# Designing a minibinder against an Hsp90 activator homologue domain

A phenylalanine projects from a helix of the target, close to a methionine-bearing loop and the edge of a β-sheet. This is the binding site on an Activator of Hsp90 ATPase homologue 1/2-like C-terminal domain-containing protein from Rhodobacterales.

Target sequence: MTTDHDITGDTLTLRRTYASAKEDVFNAWIDASKTTHWWGCKDTSKVVSTIDARVGGTYHHLMSIDGVGDHLIDGTIQTFDPPNRLTYTMSGMPGQSPMRVDVRFKEVDGGTEVTLTHAPLPEAFNQMVLAGWTASFERLARFFDGELRVA

Starting 85-residue minibinder: MKKKRKLTVYIKYGGPSWRFIISEDEFKGFAEFLSKLNPELREYLKKAFKIIKKLLETGDPSAIEEIKELTKGHPIEIDVEIEED

Computed backbone of the complex, before any changes:
Amino acid sequence: MTTDHDITGDTLTLRRTYASAKEDVFNAWIDASKTTHWWGCKDTSKVVSTIDARVGGTYHHLMSIDGVGDHLIDGTIQTFDPPNRLTYTMSGMPGQSPMRVDVRFKEVDGGTEVTLTHAPLPEAFNQMVLAGWTASFERLARFFDGELRVA
Amino acid sequence: MKKKRKLTVYIKYGGPSWRFIISEDEFKGFAEFLSKLNPELREYLKKAFKIIKKLLETGDPSAIEEIKELTKGHPIEIDVEIEED
Repeated sequence: MTTDHDITGDTLTLRRTYASAKEDVFNAWIDASKTTHWWGCKDTSKVVSTIDARVGGTYHHLMSIDGVGDHLIDGTIQTFDPPNRLTYTMSGMPGQSPMRVDVRFKEVDGGTEVTLTHAPLPEAFNQMVLAGWTASFERLARFFDGELRVA
Repeated sequence: MKKKRKLTVYIKYGGPSWRFIISEDEFKGFAEFLSKLNPELREYLKKAFKIIKKLLETGDPSAIEEIKELTKGHPIEIDVEIEED
């Protein structure tokens, strides 16, 4: 299974199928004890997550890269429709228009298809956004593989 | 004992800023990390990094305005805050 992507206009779309139940894949996004294992990029050494999993709930992911610093991603959950759909904002400075992430989970033959959109895509950093999500999707696959082995 | 300064660095382009929290000993790694993300911006970021380094080393708040003025109107704007202890 691989991660596919498309950039059209200012919208990034990623798609990947995971060999896990839809409920488990959805919960990996909203359970802080799970996101601490898969959020981040290839260089991320530590993730600390706090998630209030409800419409209007806030979330925080602090992703550390040794010798570089900490990258903070936070925002507010806008749509919470388990196990089918999650939407949330990604905030920066107060008063700025946020980026939005829309995650859809669809049961398919062989598991769960995740479709993620991220918009607006910052043109100067579009490859950073793509690389970050691609790395996170790979880390999520490894998380599910490790979880099955431990069970 | 001399305390280490930390900065929150906001990097904005056409939308919400991304936030990084860096300390004095992380500055070199931070500058290298950002320069690799978009090599076309390397010379532009070099100027901003000089000001950020000065702020980390001296704590002089005039550097905050200096970086705002440097990046004002550029597609990539940078703002910084000194982290409180």

All structures and binding effects here come from computation, not experiment. Substitutions are always in the binder, and each mutant is compared with the parent sequence, the best design up to that point.

## Mutant 1

With p.Lys12Tyr and p.Phe30Tyr, the design is a far poorer predicted binder. In the parent, Lys12 on the first strand rests against target Gln96, and Phe30 on the first helix grazes target Gly67 and Val68. The mutant has no reliable pose, so the cause is unclear.

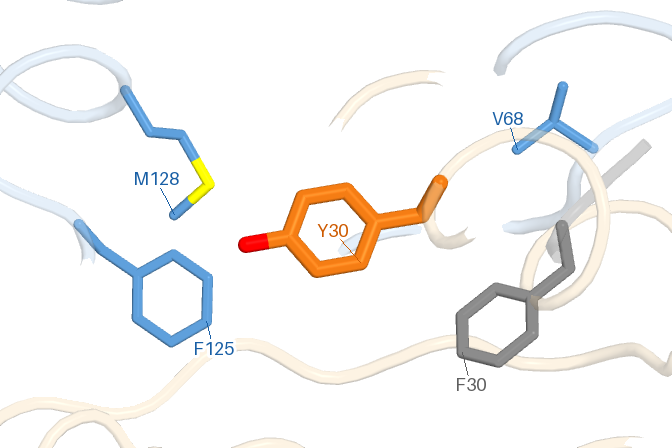
Overlay of p.Phe30Tyr on the parent pose near target Val68, Phe125 and Met128, with the old side chain gray, the new orange and the target blue. These views use one predicted model apiece and draw its polar contacts as dashes; the text follows the consensus of the predictions, so the two can differ.

## Mutant 2

The loop substitutions p.Gly15Thr and p.Ile76Met rank worse. Thr15 brushes more of the target than glycine does, including Ser97 and Pro122, while Met76 keeps isoleucine's contact with target Phe125. These contacts do not explain the decline.

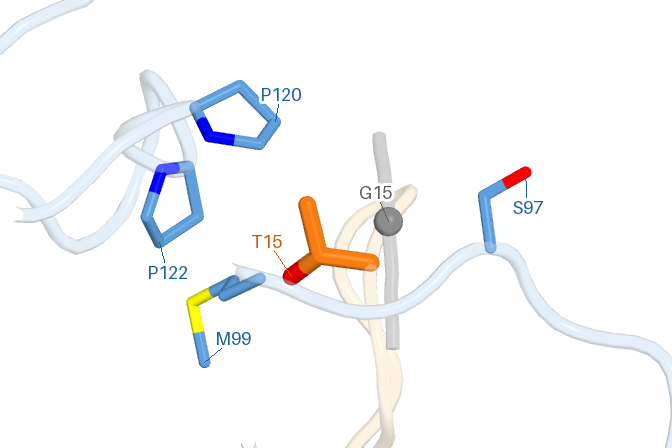
p.Gly15Thr near target Ser97, Met99, Pro120 and Pro122.

## Mutant 3

Together, p.Tyr13Ala and p.Pro16Gln are predicted to boost binding, and both enter the parent sequence. Tyr13 lies against target Pro122, Ala124 and Phe125; alanine keeps only Phe125. On the second strand, Gln16 retains target Met99 and trades Pro98 for Pro122 and Phe125, perhaps using room the tyrosine vacates. The gain comes despite binder Ser17 losing its hydrogen bond to the target's Met93 backbone.

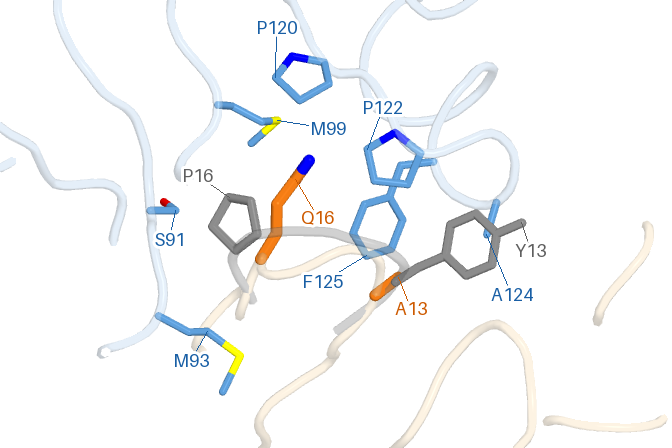
p.Pro16Gln and p.Tyr13Ala near target Met99, Pro122, Ala124 and Phe125.

## Mutant 4

Combining p.Ile11Val, p.Gly15Asp and p.Trp18Gln gives a better predicted binder, and all three are kept. Val11 eases away from target Phe125. Asp15 exchanges glycine's backbone bond to target Met93 for a hydrogen bond to Ser97. Gln18 gives up tryptophan's contact with target Val129 but still touches Phe125 and Met128, and now hydrogen-bonds to His71. Binder Gln16 also gains bonds to the target backbone at Ser97 and Met99. Polar pairing may be repaying the lost bulk.

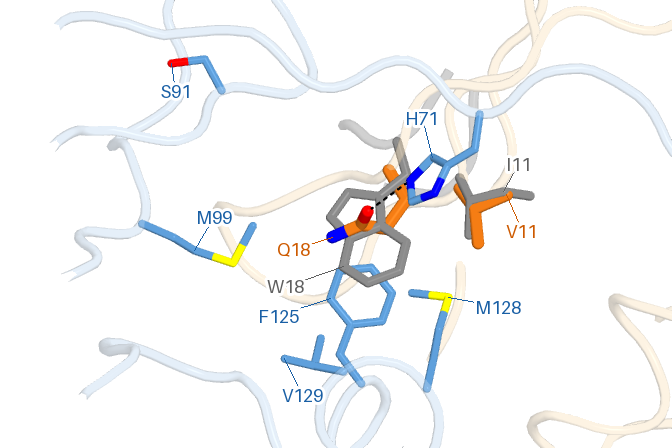
p.Trp18Gln and p.Ile11Val near target His71, Phe125, Met128 and Val129.

## Mutant 5

The pair p.Gln16Phe and p.Phe20Trp is predicted to bind worse. Phe16 touches the same target residues that glutamine packs against, but its ring cannot hydrogen-bond to the backbone, and neighbouring Ser17 loses its bonds too. These losses may outweigh Trp20's spread from target His71 onto Gly69 and Asp70.

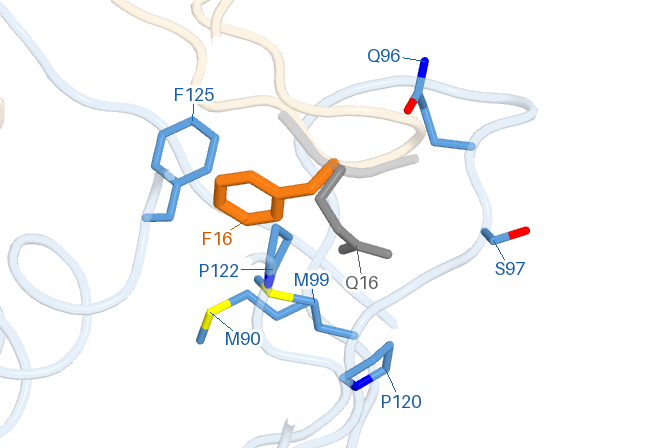
p.Gln16Phe near target Ser97, Met99, Pro122 and Phe125.

## Mutant 6

A mutant carrying p.Ala13Asp, p.Asp15Ser, p.Gln18Leu and p.Ile21Thr ranks far worse. Asp13 gains bonds to the target backbone at Glu123 and Ala124, but places a charge beside nonpolar Phe125. Ser15 bonds to target Gln96 instead of Ser97, Leu18 cannot bond to target His71, and Thr21 no longer packs against target Leu72. Any of these could contribute.

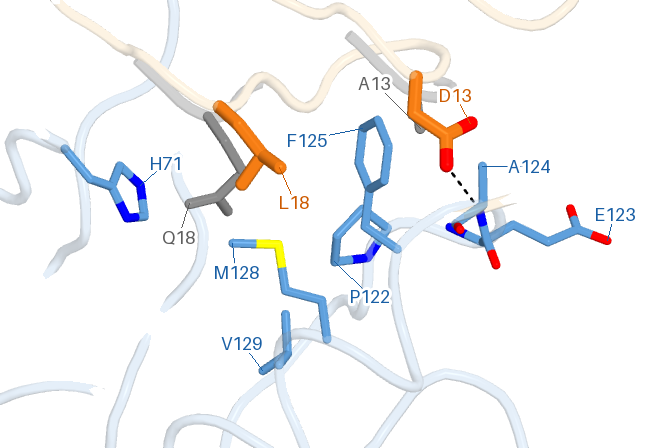
p.Ala13Asp and p.Gln18Leu near target His71, Glu123, Ala124 and Phe125.

## Mutant 7

Introducing p.Arg19Pro and p.Pro75Trp greatly diminishes predicted binding, and no dependable pose emerges. The parent's Arg19 pairs backbone to backbone with target Leu72 and forms a salt bridge with Asp74, whereas Pro75 only skims target Ala124. Proline lacks both an amide hydrogen and a charge, so it plausibly disrupts the strand pairing.

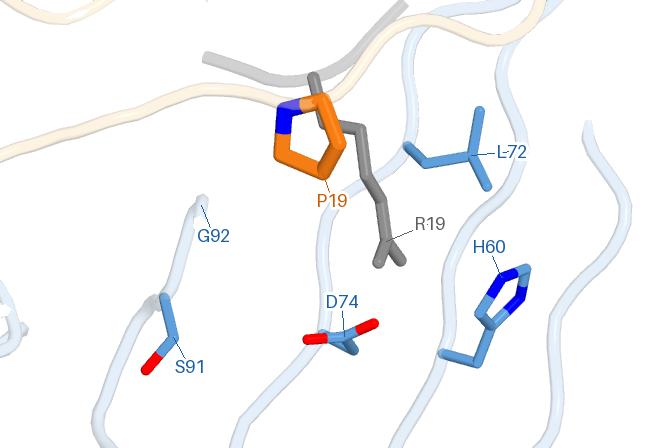
p.Arg19Pro overlaid on the parent pose near target Leu72 and Asp74.

## Mutant 8

With p.Tyr10Met, p.Lys12Ile, p.Gln16Lys and p.Ile76Tyr, the design ranks far worse. In the parent, Tyr10 and Lys12 contact target Met93, Gln16 bonds to the target backbone, and Ile76 meets target Ala124 and Phe125. Lacking a trustworthy pose, we cannot tell which change matters.

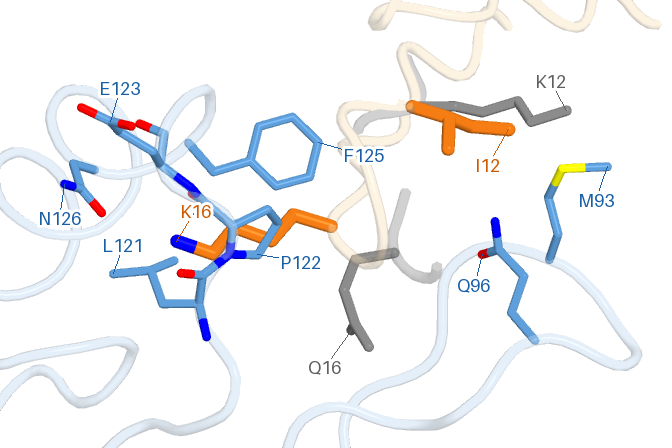
p.Gln16Lys and p.Lys12Ile overlaid on the parent pose near target Met93, Pro122 and Phe125.

## Mutant 9

The set p.Asp15Leu, p.Ile21Asn and p.Gly29Arg makes a much poorer predicted binder, with no credible placement. Leucine cannot reproduce aspartate's side-chain bonding to target Ser97, and asparagine is a polar substitute for the isoleucine against target Leu72. Arginine may also crowd target Gly67 and Val68, which Gly29 just reaches.

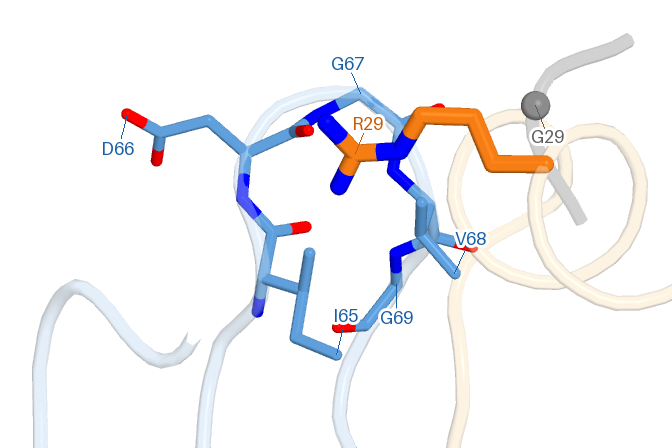
p.Gly29Arg overlaid on the parent pose near target Gly67 and Val68.

## Mutant 10

Carrying p.Ala13Leu, p.Arg19Glu and p.Phe30Trp, this mutant is predicted to bind far worse. Its pose is uncertain, but in the parent's arrangement Glu19 would face target Asp74, turning attraction into repulsion. The other substitutions add bulk near target Phe125 and Val68, respectively.

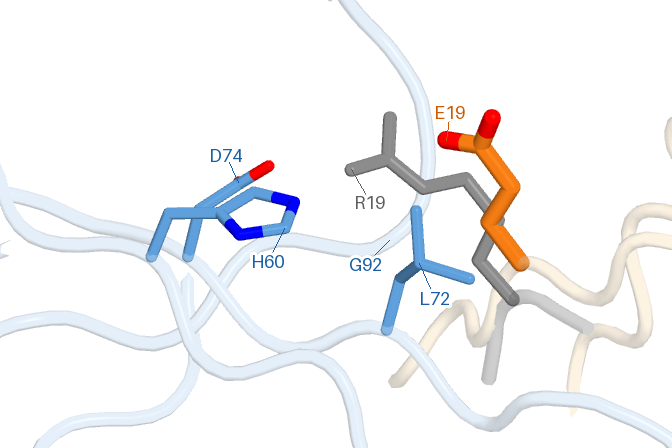
p.Arg19Glu overlaid on the parent pose near target Leu72 and Asp74.

## Mutant 11

The combination of p.Lys3Glu, p.Lys12Val, p.Glu26Gln and p.Leu37Asn ranks better and becomes the parent sequence. Position 3 makes no lasting contact, Val12 loosens its hold on target Met93, and Gln26 keeps target Val68 while releasing Gly67. On the first helix, Asn37 preserves leucine's packing against target Met128 and adds a hydrogen bond to its backbone.

Elsewhere, binder Asp15 gains a backbone bond with target Ser97, while Gln16 loses its bond to target Met99. The new bonds may help, though no substitution is tested alone.

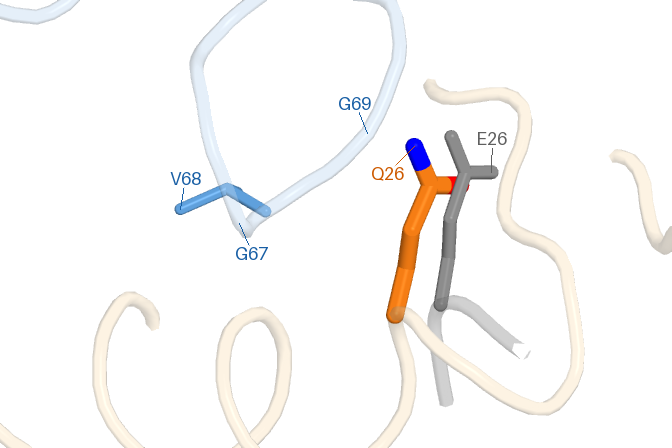
p.Glu26Gln near target Gly67, Val68 and Gly69.

## Mutant 12

Making p.Asp15Met, p.Arg19Gln, p.Ile22Gln and p.Phe30Trp is predicted to diminish binding sharply, leaving no reliable pose. Gone are the carboxylate beside target Ser97 and the positive charge facing target Asp74, and either loss could matter. Ile22 and Phe30, both near target Val68 in the parent, change as well.

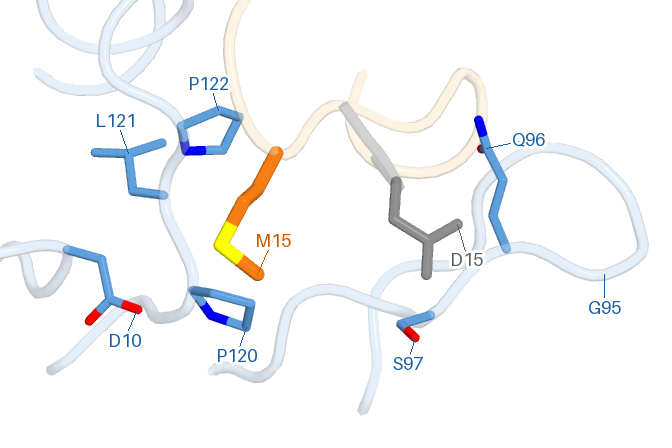
p.Asp15Met overlaid on the parent pose near target Gln96 and Ser97.

## Mutant 13

The substitutions p.Pro39Lys and p.Ile82Leu yield a poorer predicted binder. Pro39, in a loop, only grazes target Gln127, and neither new residue holds a contact. Yet binder Asn37 loses its bond to target Met128, and Ile21 leaves target Leu72. The effect may be indirect, perhaps through loss of proline's rigidity.

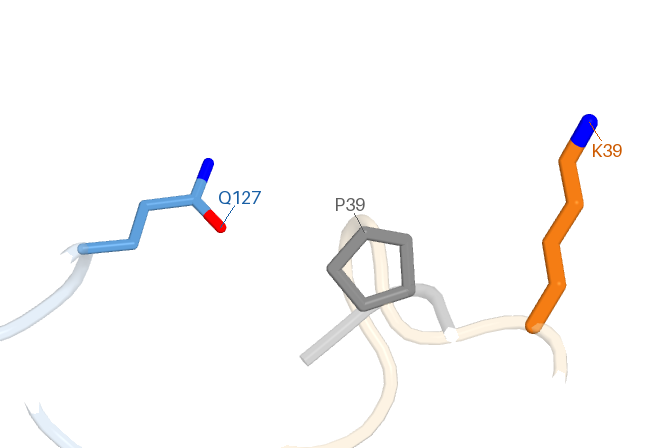
p.Pro39Lys near target Gln127.

## Mutant 14

With p.Thr8Leu and p.Lys72Glu, the design ranks about the same, and the parent sequence stays. Neither original residue steadily touches the target. Leu8 merely brushes target Leu72, and the charge reversal lies off the interface.

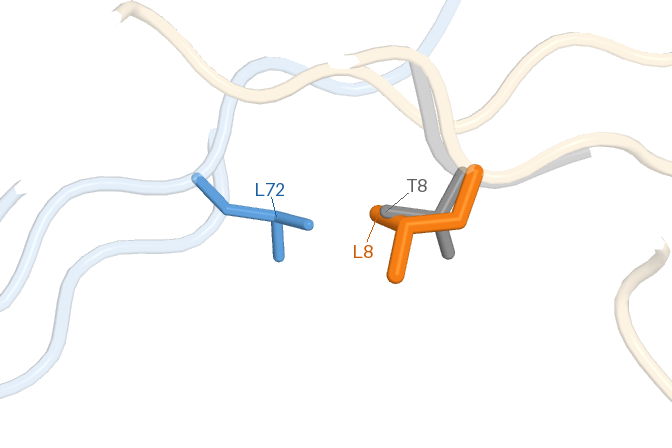
p.Thr8Leu near target Leu72.

## Mutant 15

Pairing p.Ser17Lys with p.Gln26Met is predicted to make binding much worse. Ser17 hydrogen-bonds to target Gln96 and the Met93 backbone; the longer lysine simply lies against Met93. Binder Asp15 also loses its backbone bond with target Ser97. Since Met26 keeps the contact with target Val68, position 17 is the likelier cause.

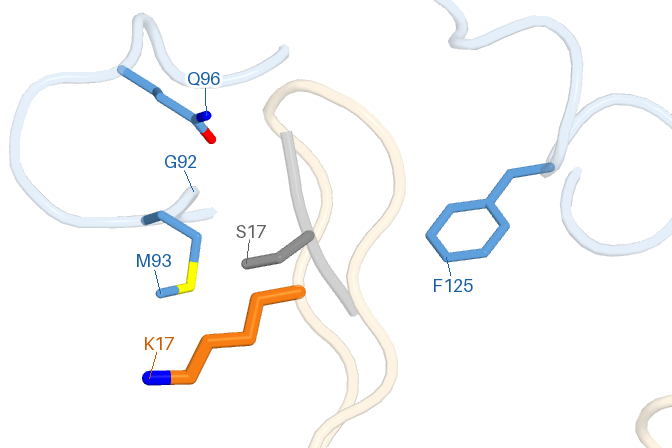
p.Ser17Lys near target Met93 and Gln96.

## Mutant 16

The mutant with p.Tyr10Ile and p.Asn37Gly ranks far worse. Ile10 still meets target Met93, but Gly37 loses both the packing and the hydrogen bond at target Met128, and glycine tends to destabilize helices. Binder Asp15 also loosens from target Ser97, suggesting a wider shift.

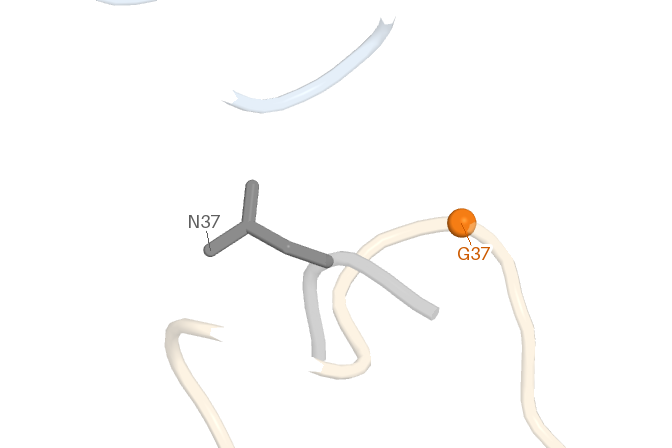
p.Asn37Gly, with the old binder overlaid on the new pose and no target residue close enough to draw.

## Mutant 17

Together, p.Arg19Lys, p.Phe20Val, p.Phe30Tyr and p.Phe33His give a far poorer predicted binder with no dependable pose. Lysine keeps the positive charge that pairs with target Asp74. However, the phenylalanines that rest on target His71, Val68 and Met128 become smaller or more polar, which may also disturb the binder's core.

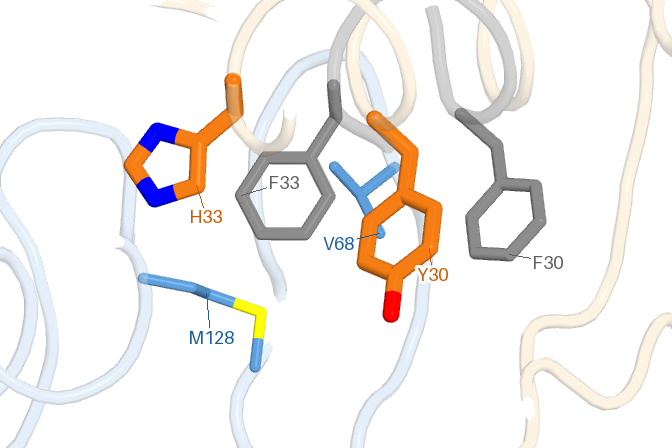
p.Phe33His and p.Phe30Tyr near target Val68 and Met128.

## Mutant 18

With p.Asp15Glu and p.Gln18Arg, the design is predicted to bind far worse. Glu15 keeps aspartate's charge but loses the hydrogen bonds to target Ser97, suggesting that length matters. Arg18 still touches target Phe125 and Met128, but drops the His71 bond and brings charge to a largely nonpolar patch.

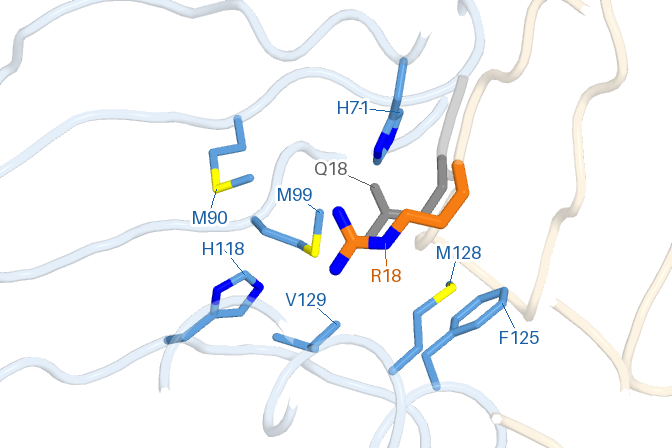
p.Gln18Arg near target His71, Phe125 and Met128.

## Mutant 19

The pair p.Gln16Leu and p.Asn37Ser ranks worse. Leu16 adds target Pro120 to its packing but cannot bond to the Ser97 backbone. The shorter Ser37 stays against target Met128 without bonding to its backbone. At both positions, contact alone seems not to replace an amide's hydrogen bond.

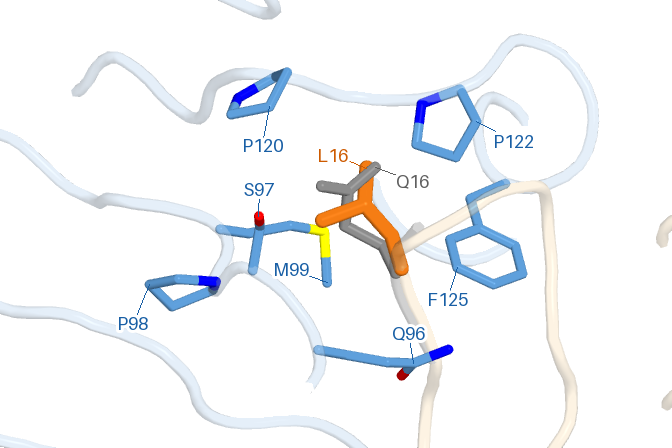
p.Gln16Leu near target Ser97, Met99, Pro120 and Pro122.

## What this target wants

The best design is mutant 11, which also carries the substitutions of mutants 3 and 4. It ranks far better than the start, with a confidently predicted interface.

Final sequence: MKEKRKLTVYVVAGDQSQRFIISEDQFKGFAEFLSKNNPELREYLKKAFKIIKKLLETGDPSAIEEIKELTKGHPIEIDVEIEED

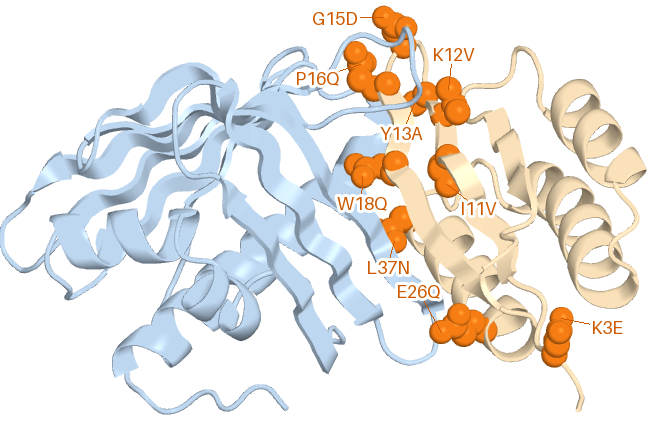
The final complex, with the target pale blue, the binder pale orange and side chains that differ from the start as orange spheres.

The predictions favor a binder strand paired with the target's sheet edge, through the backbones of Arg19 and Ile21 against target Leu72 and Asp70. Arg19 also supplies a positive charge opposite target Asp74.

They also favor well-fitted polar side chains: binder Asp15, Gln16 and Ser17 along the target loop from Met93 to Ser97, Gln18 at target His71, and Asn37 at the target's Met128 backbone. Nonpolar contacts surround these bonds, with a small Ala13 against target Phe125, Tyr10 on target Met93, Phe20 on target His71, and Phe30 and Phe33 on target Val68.

The predictions disfavor trading those hydrogen bonds for hydrophobic bulk, lengthening residues 15 or 17, placing charge beside target Phe125, and replacing Arg19 or Phe30. Because every mutant combines substitutions, these preferences for individual positions remain inferences.